The target is a DUF309 domain-containing protein from the Cyanobacteriota/Melainabacteria group.

Target sequence: MTATLPSNLQDDFLKGIHEFNAREFFECHETLEHVWQEYRQDDRELIQGIIQISVGYYHLLRKNSVGALKLLKRGLWRVEKFAPIYFDLDLSPFIANVSEDVRTTELIEHPPASELRIPRIGFISPSPHC

Starting minibinder: SESEEEYYRRLRREAEALFFRALRILLEEGKELNLINFADLYFKFMKESGGEYPSDNDDDDEDEDLFDAFVNIYFEEMREIRAALR

Structure prediction before any mutation:
């Protein structure tokens, strides 16, 4: 029901989401920046938000927690505008878990990866057949 | 006192200066032009400055607004810069 990316960008978008879910945050941000550059509609703000969260996690795992926190918070602010579902992404659980990681990082300046959710970004689940 | 419009215009100018400083450093060092490297330099600038940038009251709020402006400039400028480097 939400907007759909043009077919020429769908493969790159999916690749970027898979890279995020594989915790390949450097690769994710490169891939999604390409999508962002080519897709010129205002709702690309969601893509920018995901890029900022990806870069936030990249820095967080490299113990740059102050900068990471700024990126995560601002990326969340952008992504929340598109909740619960946009570009076929199920954003609500993603937002909740990134929010928890922000809270953890505010309490533990350099949290080890074991204390972080680092959630996957899910696509819309198909309806149950029964 | 500074109007909201004057405030955001000032932050924009400051963020542009930081952005082009970062760009110059990355080009001189031969590093990739990506958000990760720009953000890393921004954080280093802020750490080195120790609060040298003027801020009357809500330093955390202005610091967040300045970084947001820096990131927005990155997204605006890198499209043109990448085209020029092709």
């Amino acid at each position: 029901m939400t907007a759909t990316l043009p077919s020429n960008l769908q493969d790159d978008f999916l690749k970027g989401i898979h890279e995020f879910n594989a915790r390949e945050f450097f690769e994710c941000h490169e891939t999604l920046e390409h999508v962002w550059q080519e897709y010129r509609q205002d709702d690309r703000e969601l893509i920018q938000g995901i890029i900022q969260i990806s870069v936030g996690y990249y820095h967080l795992l490299r113990k740059n927690s102050v900068g990471a926190l700024k990126l995560l918070k601002r990326g969340l602010w952008r992504v929340e505008k598109f909740a619960p579902i946009y570009f076929d992404l199920d954003l609500s659980p993603f937002i909740a878990n990134v929010s928890e990681d922000v809270r953890t990082t505010e309490l533990i300046e350099h949290p080890p990866a074991s204390e972080l959710r680092i959630p996957r970004i899910g696509f819309i689940s198909p309806s149950p057949h029964c | 006192s500074e109007s909201e419009e004057e405030y955001y215009r000032r932050l924009r100018r400051e963020a542009e200066a930081l952005f082009f400083r970062a760009l110059r450093i990355l080009l001189e060092e031969g590093k990739e032009l990506n958000l990760i490297n720009f953000a890393d330099l921004y954080f280093k600038f802020m750490k080195e400055s120790g609060g040298e940038y003027p801020s009357d009251n809500d330093d955390d709020d202005e610091d967040e607004d300045l970084f947001d402006a820096f990131v927005n400039i990155y997204f605006e400028e890198m499209r043109e810069i990448r085209a020029a480097l092709r």

All structures and binding outcomes here are computed, not measured.

In the first round, the binder takes Asn72Ser and Phe75Met, both in its third helix, for a predicted loss of affinity. Asn72 hydrogen-bonds to the target's Gln48 and Arg78, whereas the shorter serine only grazes Gln48. Phe75 packs against target Trp36, Gln48 and Ile51; methionine keeps only Trp36 of these and leans toward Glu33. Either replacement could be responsible, and the starting sequence remains the working design.

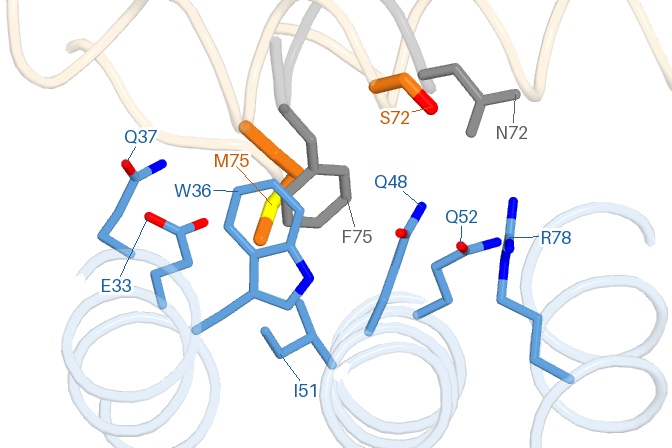
Phe75Met and Asn72Ser near target Trp36, Gln48, Ile51 and Arg78, with old side chains gray, new ones orange and target residues blue. Here and below, any dashes link polar atoms that lie close in one sampled model; the text counts only contacts that most of the models share.

Predicted affinity following Ile36Lys turns out lower. In the binder's second helix, Ile36 nestles among the target's Phe26, His29, Val55 and Tyr58, and its backbone hydrogen-bonds to His59. The lysine variant cannot be placed reliably, plausibly because this largely nonpolar patch is a poor home for a charge.

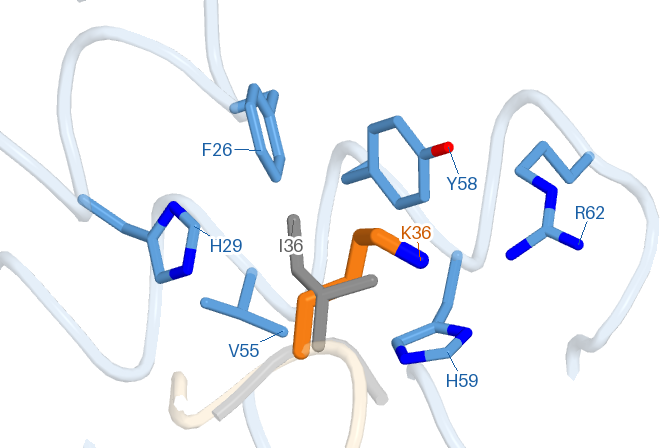
Ile36Lys with target Phe26, His29, Val55 and Tyr58.

The Asn34Lys, Tyr74Arg mutant is expected to bind far less avidly than the working design. The binder's loop residue Asn34 rests on target His29, while Tyr74, in the third helix, both packs against and hydrogen-bonds to target Glu33. Arginine might seem a natural partner for that glutamate, but no dependable binding mode emerges, so we cannot tell which new charge is at fault.

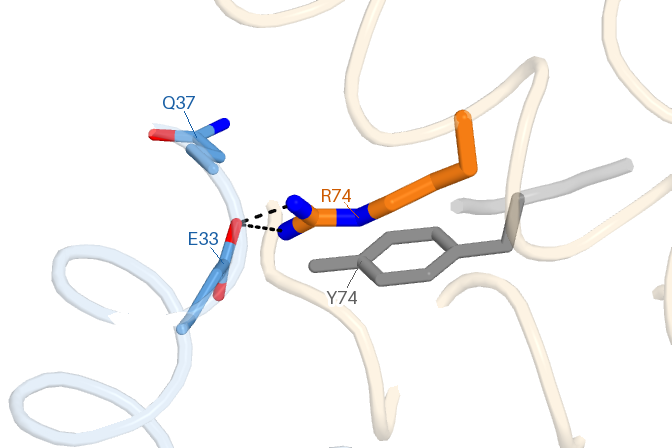
Tyr74Arg beside target Glu33 and Gln37.

For this binder, Arg82Lys is predicted to help binding. Late in the third helix, Arg82 forms a salt bridge with target Glu33 and lies against Gln37; lysine keeps only the Gln37 contact. Meanwhile the backbone of binder Leu35 picks up a hydrogen bond to Glu33, and binder Phe43 leaves target Leu71. These trades do not clearly explain the gain. Lys82 joins the working design.

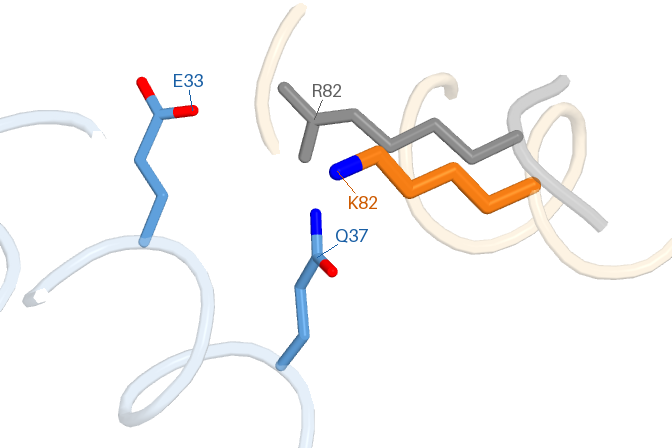
Arg82Lys beside target Glu33 and Gln37.

Per the model, binding after Phe67Leu, Phe75Arg and Lys82Glu moves sharply downward. The binder gives up the Phe67 ring that covers target Lys70 and Leu71, puts a charge where Phe75 meets Trp36 and Ile51, and reverses the charge next to Gln37. Any of these third-helix changes could hurt, and the modelled complex is too uncertain to separate them.

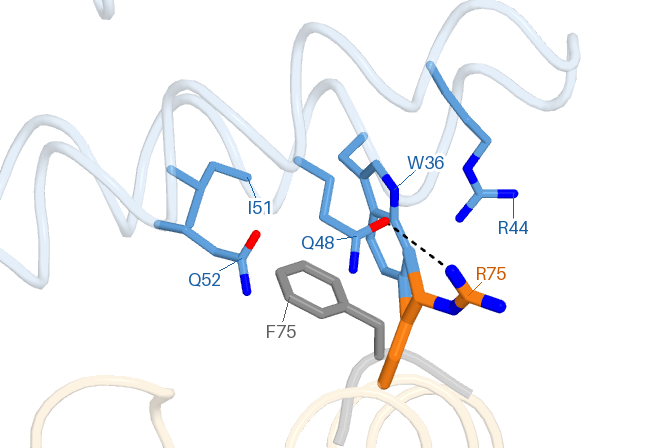
Phe75Arg with target Trp36, Arg44, Gln48 and Ile51.

The Glu64Ile variant shows a predicted loss of affinity. Early in the binder's third helix, Glu64 forms a salt bridge with target Lys73, while isoleucine finds no lasting partner. In this setting the binder seems to surrender an ion pair without gaining any packing at that position, and the glutamate stays.

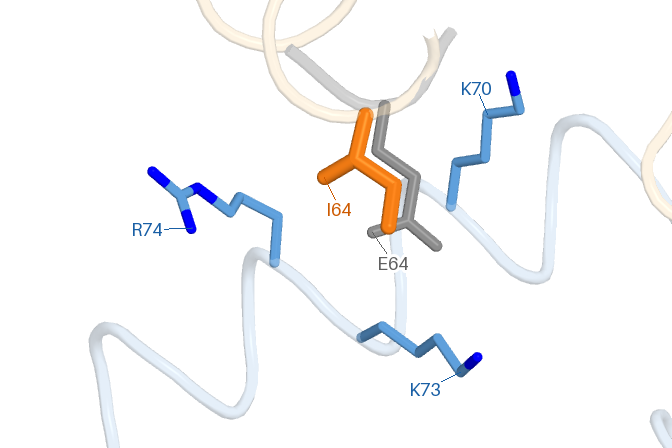
Glu64Ile near target Lys70, Lys73 and Arg74.

Computed affinity following Phe75Met on its own turns out much lower. Methionine still touches the target's Trp36 and Gln48, and even adds a backbone hydrogen bond to Gln37, but it no longer reaches Ile51. Hydrophobicity alone is evidently not enough here; a broad, rigid ring probably fills the site better than a thin, flexible chain.

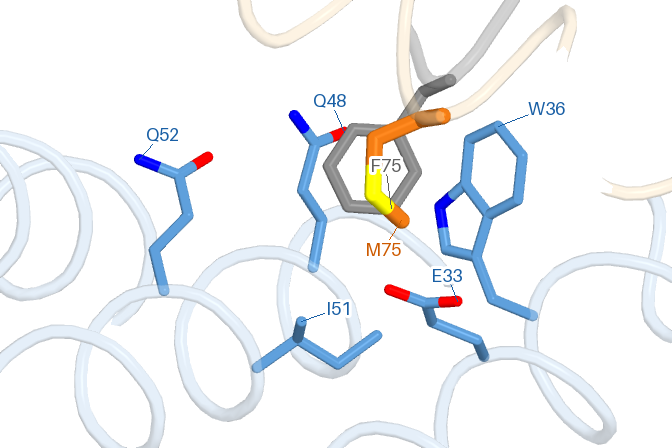
Phe75Met with target Trp36, Gln48, Ile51 and Gln52.

The Ile36Ala, Asp68Glu mutant is predicted to bind less avidly than the working design. Alanine retains the target's Phe26, His29 and Tyr58 and gains a backbone hydrogen bond to His29, but loses Val55. In the third helix, Glu68 preserves the aspartate's packing and salt bridge with target Arg74. The missing bulk at 36 is therefore the likelier cause, though this round does not isolate it.

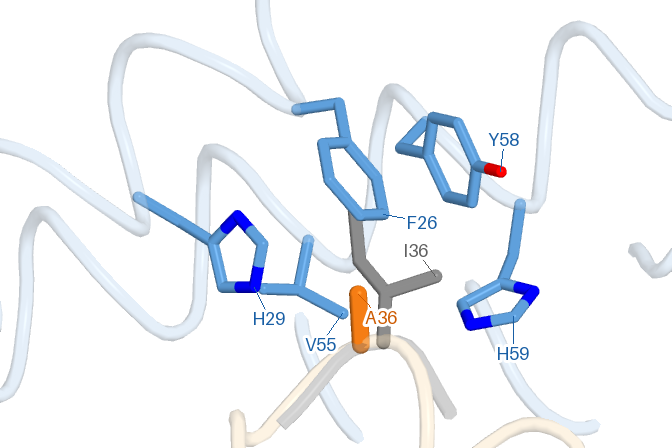
Ile36Ala with target Phe26, His29, Val55 and Tyr58.

Made singly, Asn72Ser is expected to hinder binding. In the working design, Asn72 hydrogen-bonds to the target's Arg78, and serine merely brushes it. The hydroxyl is presumably too close to the backbone to stand in for the amide, so the asparagine is retained.

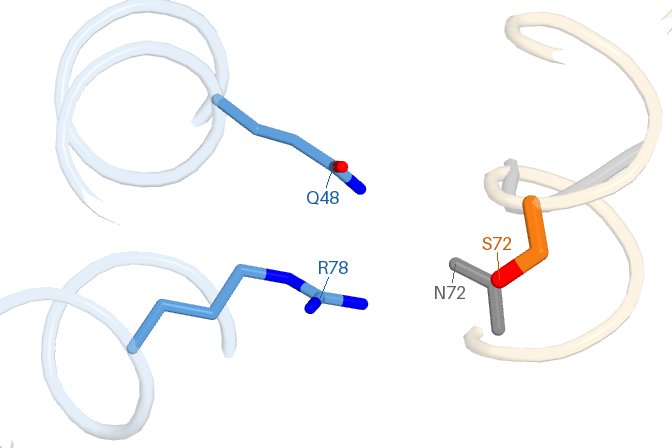
Asn72Ser near target Gln48 and Arg78.

Modelled binding after Ala39Leu, Asn72Ser and Arg79Pro moves strongly upward. In the second helix, Ala39 hardly reaches target His59, whereas leucine extends to pack on Leu71. In the third, Arg79 sits close to the target's like-charged Arg40 and Arg44; proline removes that charge, packs against Trp36 and comes with a backbone hydrogen bond to Gln37. Ser72 holds no stable contact, and binder Phe75 adds target Gln52 to its neighbours.

Since serine alone was unfavourable, the gain probably comes from added packing, relieved repulsion or both, although the leucine and proline are not tested separately. All three replacements are carried forward.

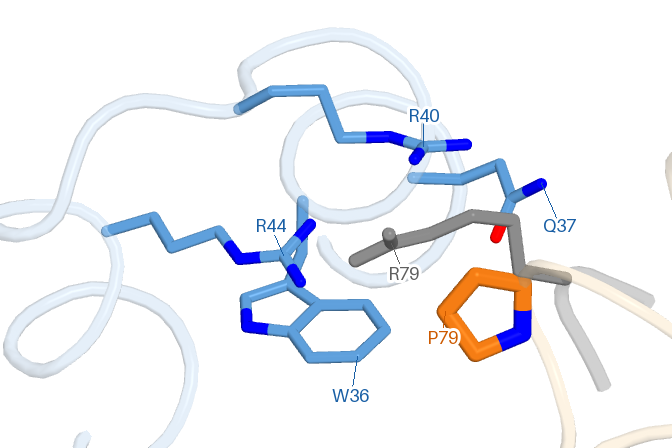
Arg79Pro with target Trp36, Gln37, Arg40 and Arg44.

Combining Leu35Ile, Ile36Val and Lys82Ala brings a large predicted loss of affinity, and the binder shifts on the target. Ile35, in the second helix, still packs on target Val55 but lacks the backbone hydrogen bond to Glu33. Val36 touches Tyr58 and His59, having let go of Phe26, His29 and Val55, and Ala82 loses Gln37. Conservative as the first two replacements look, side-chain shape may matter here, though the blame cannot be divided among the three.

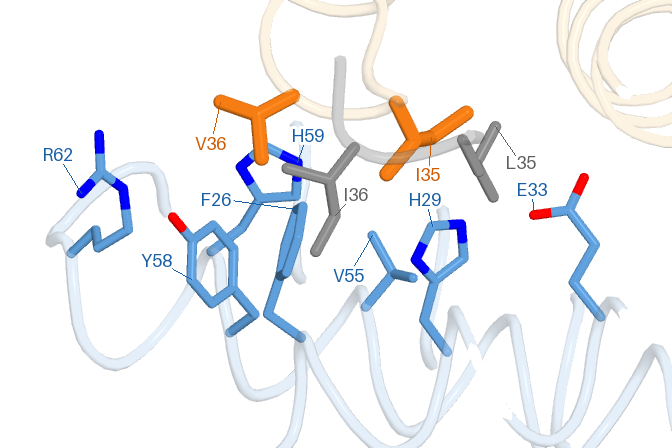
Ile36Val and Leu35Ile with target Phe26, His29, Glu33, Val55 and Tyr58.

Predicted affinity following Leu35Tyr, Tyr53Phe and Phe67Asp turns out far lower, with no trustworthy placement of the binder. Its Tyr53 lies in a loop without regular target contact, so suspicion falls on the other two. Tyrosine may be too bulky where Leu35 meets target Val55, and aspartate cannot supply the nonpolar face that Phe67 lays over target Gly67, Lys70 and Leu71.

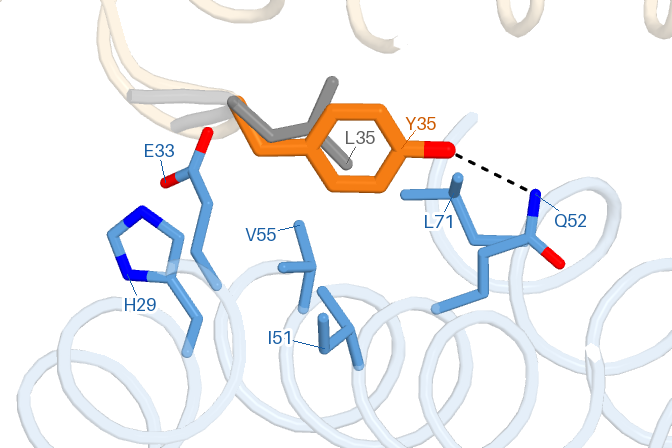
Leu35Tyr with target His29, Glu33, Val55 and Leu71.

The Asn57Pro, Phe75Met, Lys82Arg mutant is expected to bind much less avidly than the working design. Binder position 57, in a loop, has no persistent target contact as either residue. Arg82 swaps packing on target Gln37 for a salt bridge with Glu33, while Met75 keeps Trp36 and Gln48 but loses Ile51 and Gln52. This fits the cost of methionine alone, though the other replacements may contribute.

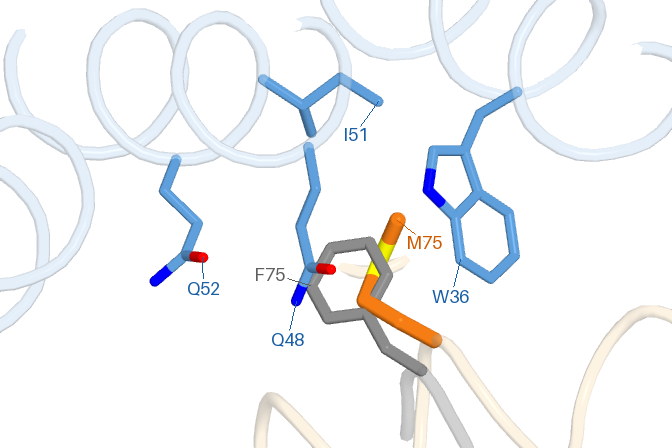
Phe75Met with target Trp36, Gln48, Ile51 and Gln52.

Together, Glu14Ala and Glu64Ile are predicted to help binding. Position 14, in the binder's first helix, does not engage the target before or after. Glu64, by now paired with target Lys70, gives way to an isoleucine that packs against the same lysine. Binder Leu39 moves from target Leu71 to His59, and binder Val71 takes up Leu71.

Unlike in its earlier round, Ile64 has a partner, which may explain the different result. The background has changed too, and an indirect effect of Ala14 cannot be excluded. Both replacements enter the working design.

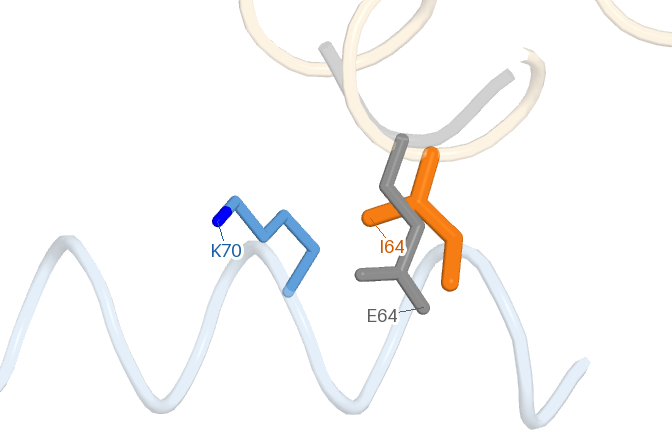
Glu64Ile beside target Lys70.

In the model, binding after Phe75Leu and Arg86Gly moves steeply downward. Leucine keeps the target's Trp36 and Gln48 and adds Glu33 but, like methionine, misses Ile51 and Gln52. Glycine at the binder's C-terminus removes a salt bridge with target Glu38. The binder also changes position, and its Asn34 and Leu35 lose their hydrogen bonds to target Glu30 and Glu33. Both replacements could contribute.

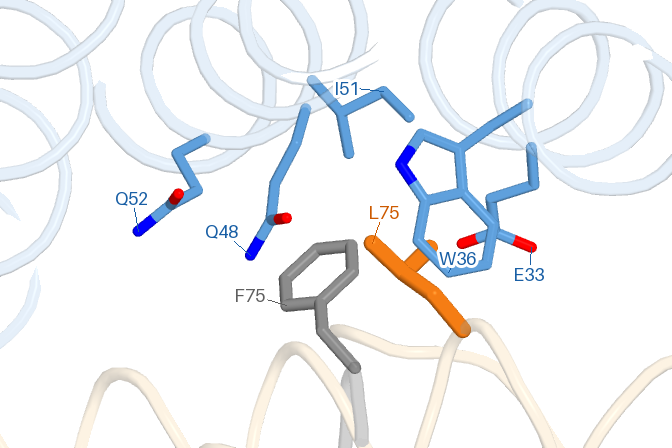
Phe75Leu with target Glu33, Trp36, Gln48, Ile51 and Gln52.

The variant with Phe75Met and Lys82Arg shows a large predicted drop in affinity. Met75 lies against target Glu33 and Trp36, abandoning Gln48, Ile51 and Gln52. Lys82 at this stage both pairs with Glu33 and packs on Gln37, and arginine keeps only the salt bridge. The binder again slips, losing the same hydrogen bonds from Asn34 and Leu35. Both residues were also the poorer choice in earlier single comparisons, and neither is kept.

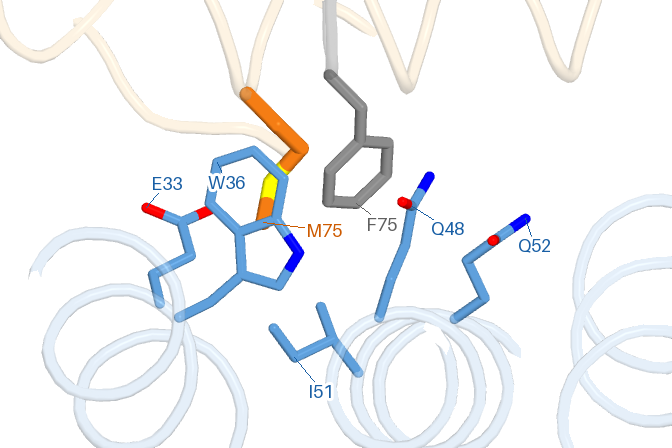
Phe75Met with target Glu33, Trp36, Gln48, Ile51 and Gln52.

The best design overall carries Glu14Ala, Ala39Leu, Glu64Ile, Asn72Ser, Arg79Pro and Arg82Lys. It is predicted to bind far better than the starting design, and its interface is modelled with confidence.

Final sequence: SESEEEYYRRLRRAAEALFFRALRILLEEGKELNLINFLDLYFKFMKESGGEYPSDNDDDDEDIDLFDAFVSIYFEEMPEIKAALR

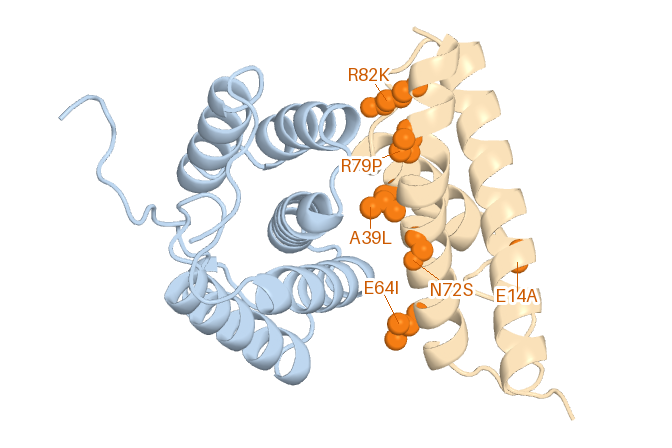
The whole final complex, with the target pale blue, the binder pale orange and side chains that differ from the start as orange spheres.

For this target, the predictions favor two well-fitted hydrophobic anchors on the binder: Phe75 against the target's Trp36, Gln48, Ile51 and Gln52, and Ile36 against its Phe26, His29, Val55 and Tyr58. Every variant that puts a smaller, more flexible or charged side chain at either position fares worse. Supporting nonpolar contacts, judged only in combination, come from binder Leu35 on target Val55, Leu39 on His59 and Phe67 on Gly67, Lys70 and Leu71. Isoleucine at 64 is favored only in the setting where it packs on target Lys70.

Around these, the favored design pairs binder Asn34 with target Glu30, Asp68 with Arg74, Tyr74 and Lys82 with Glu33, and Arg86 with Glu38. Lysine is preferred to arginine at 82, and the uncharged Pro79 suits the neighbourhood of target Arg40 and Arg44, where positive charge is probably best avoided. Ser72 is carried along with no demonstrated benefit. Above all, the predictions argue against trading the fit of either anchor for a new polar contact.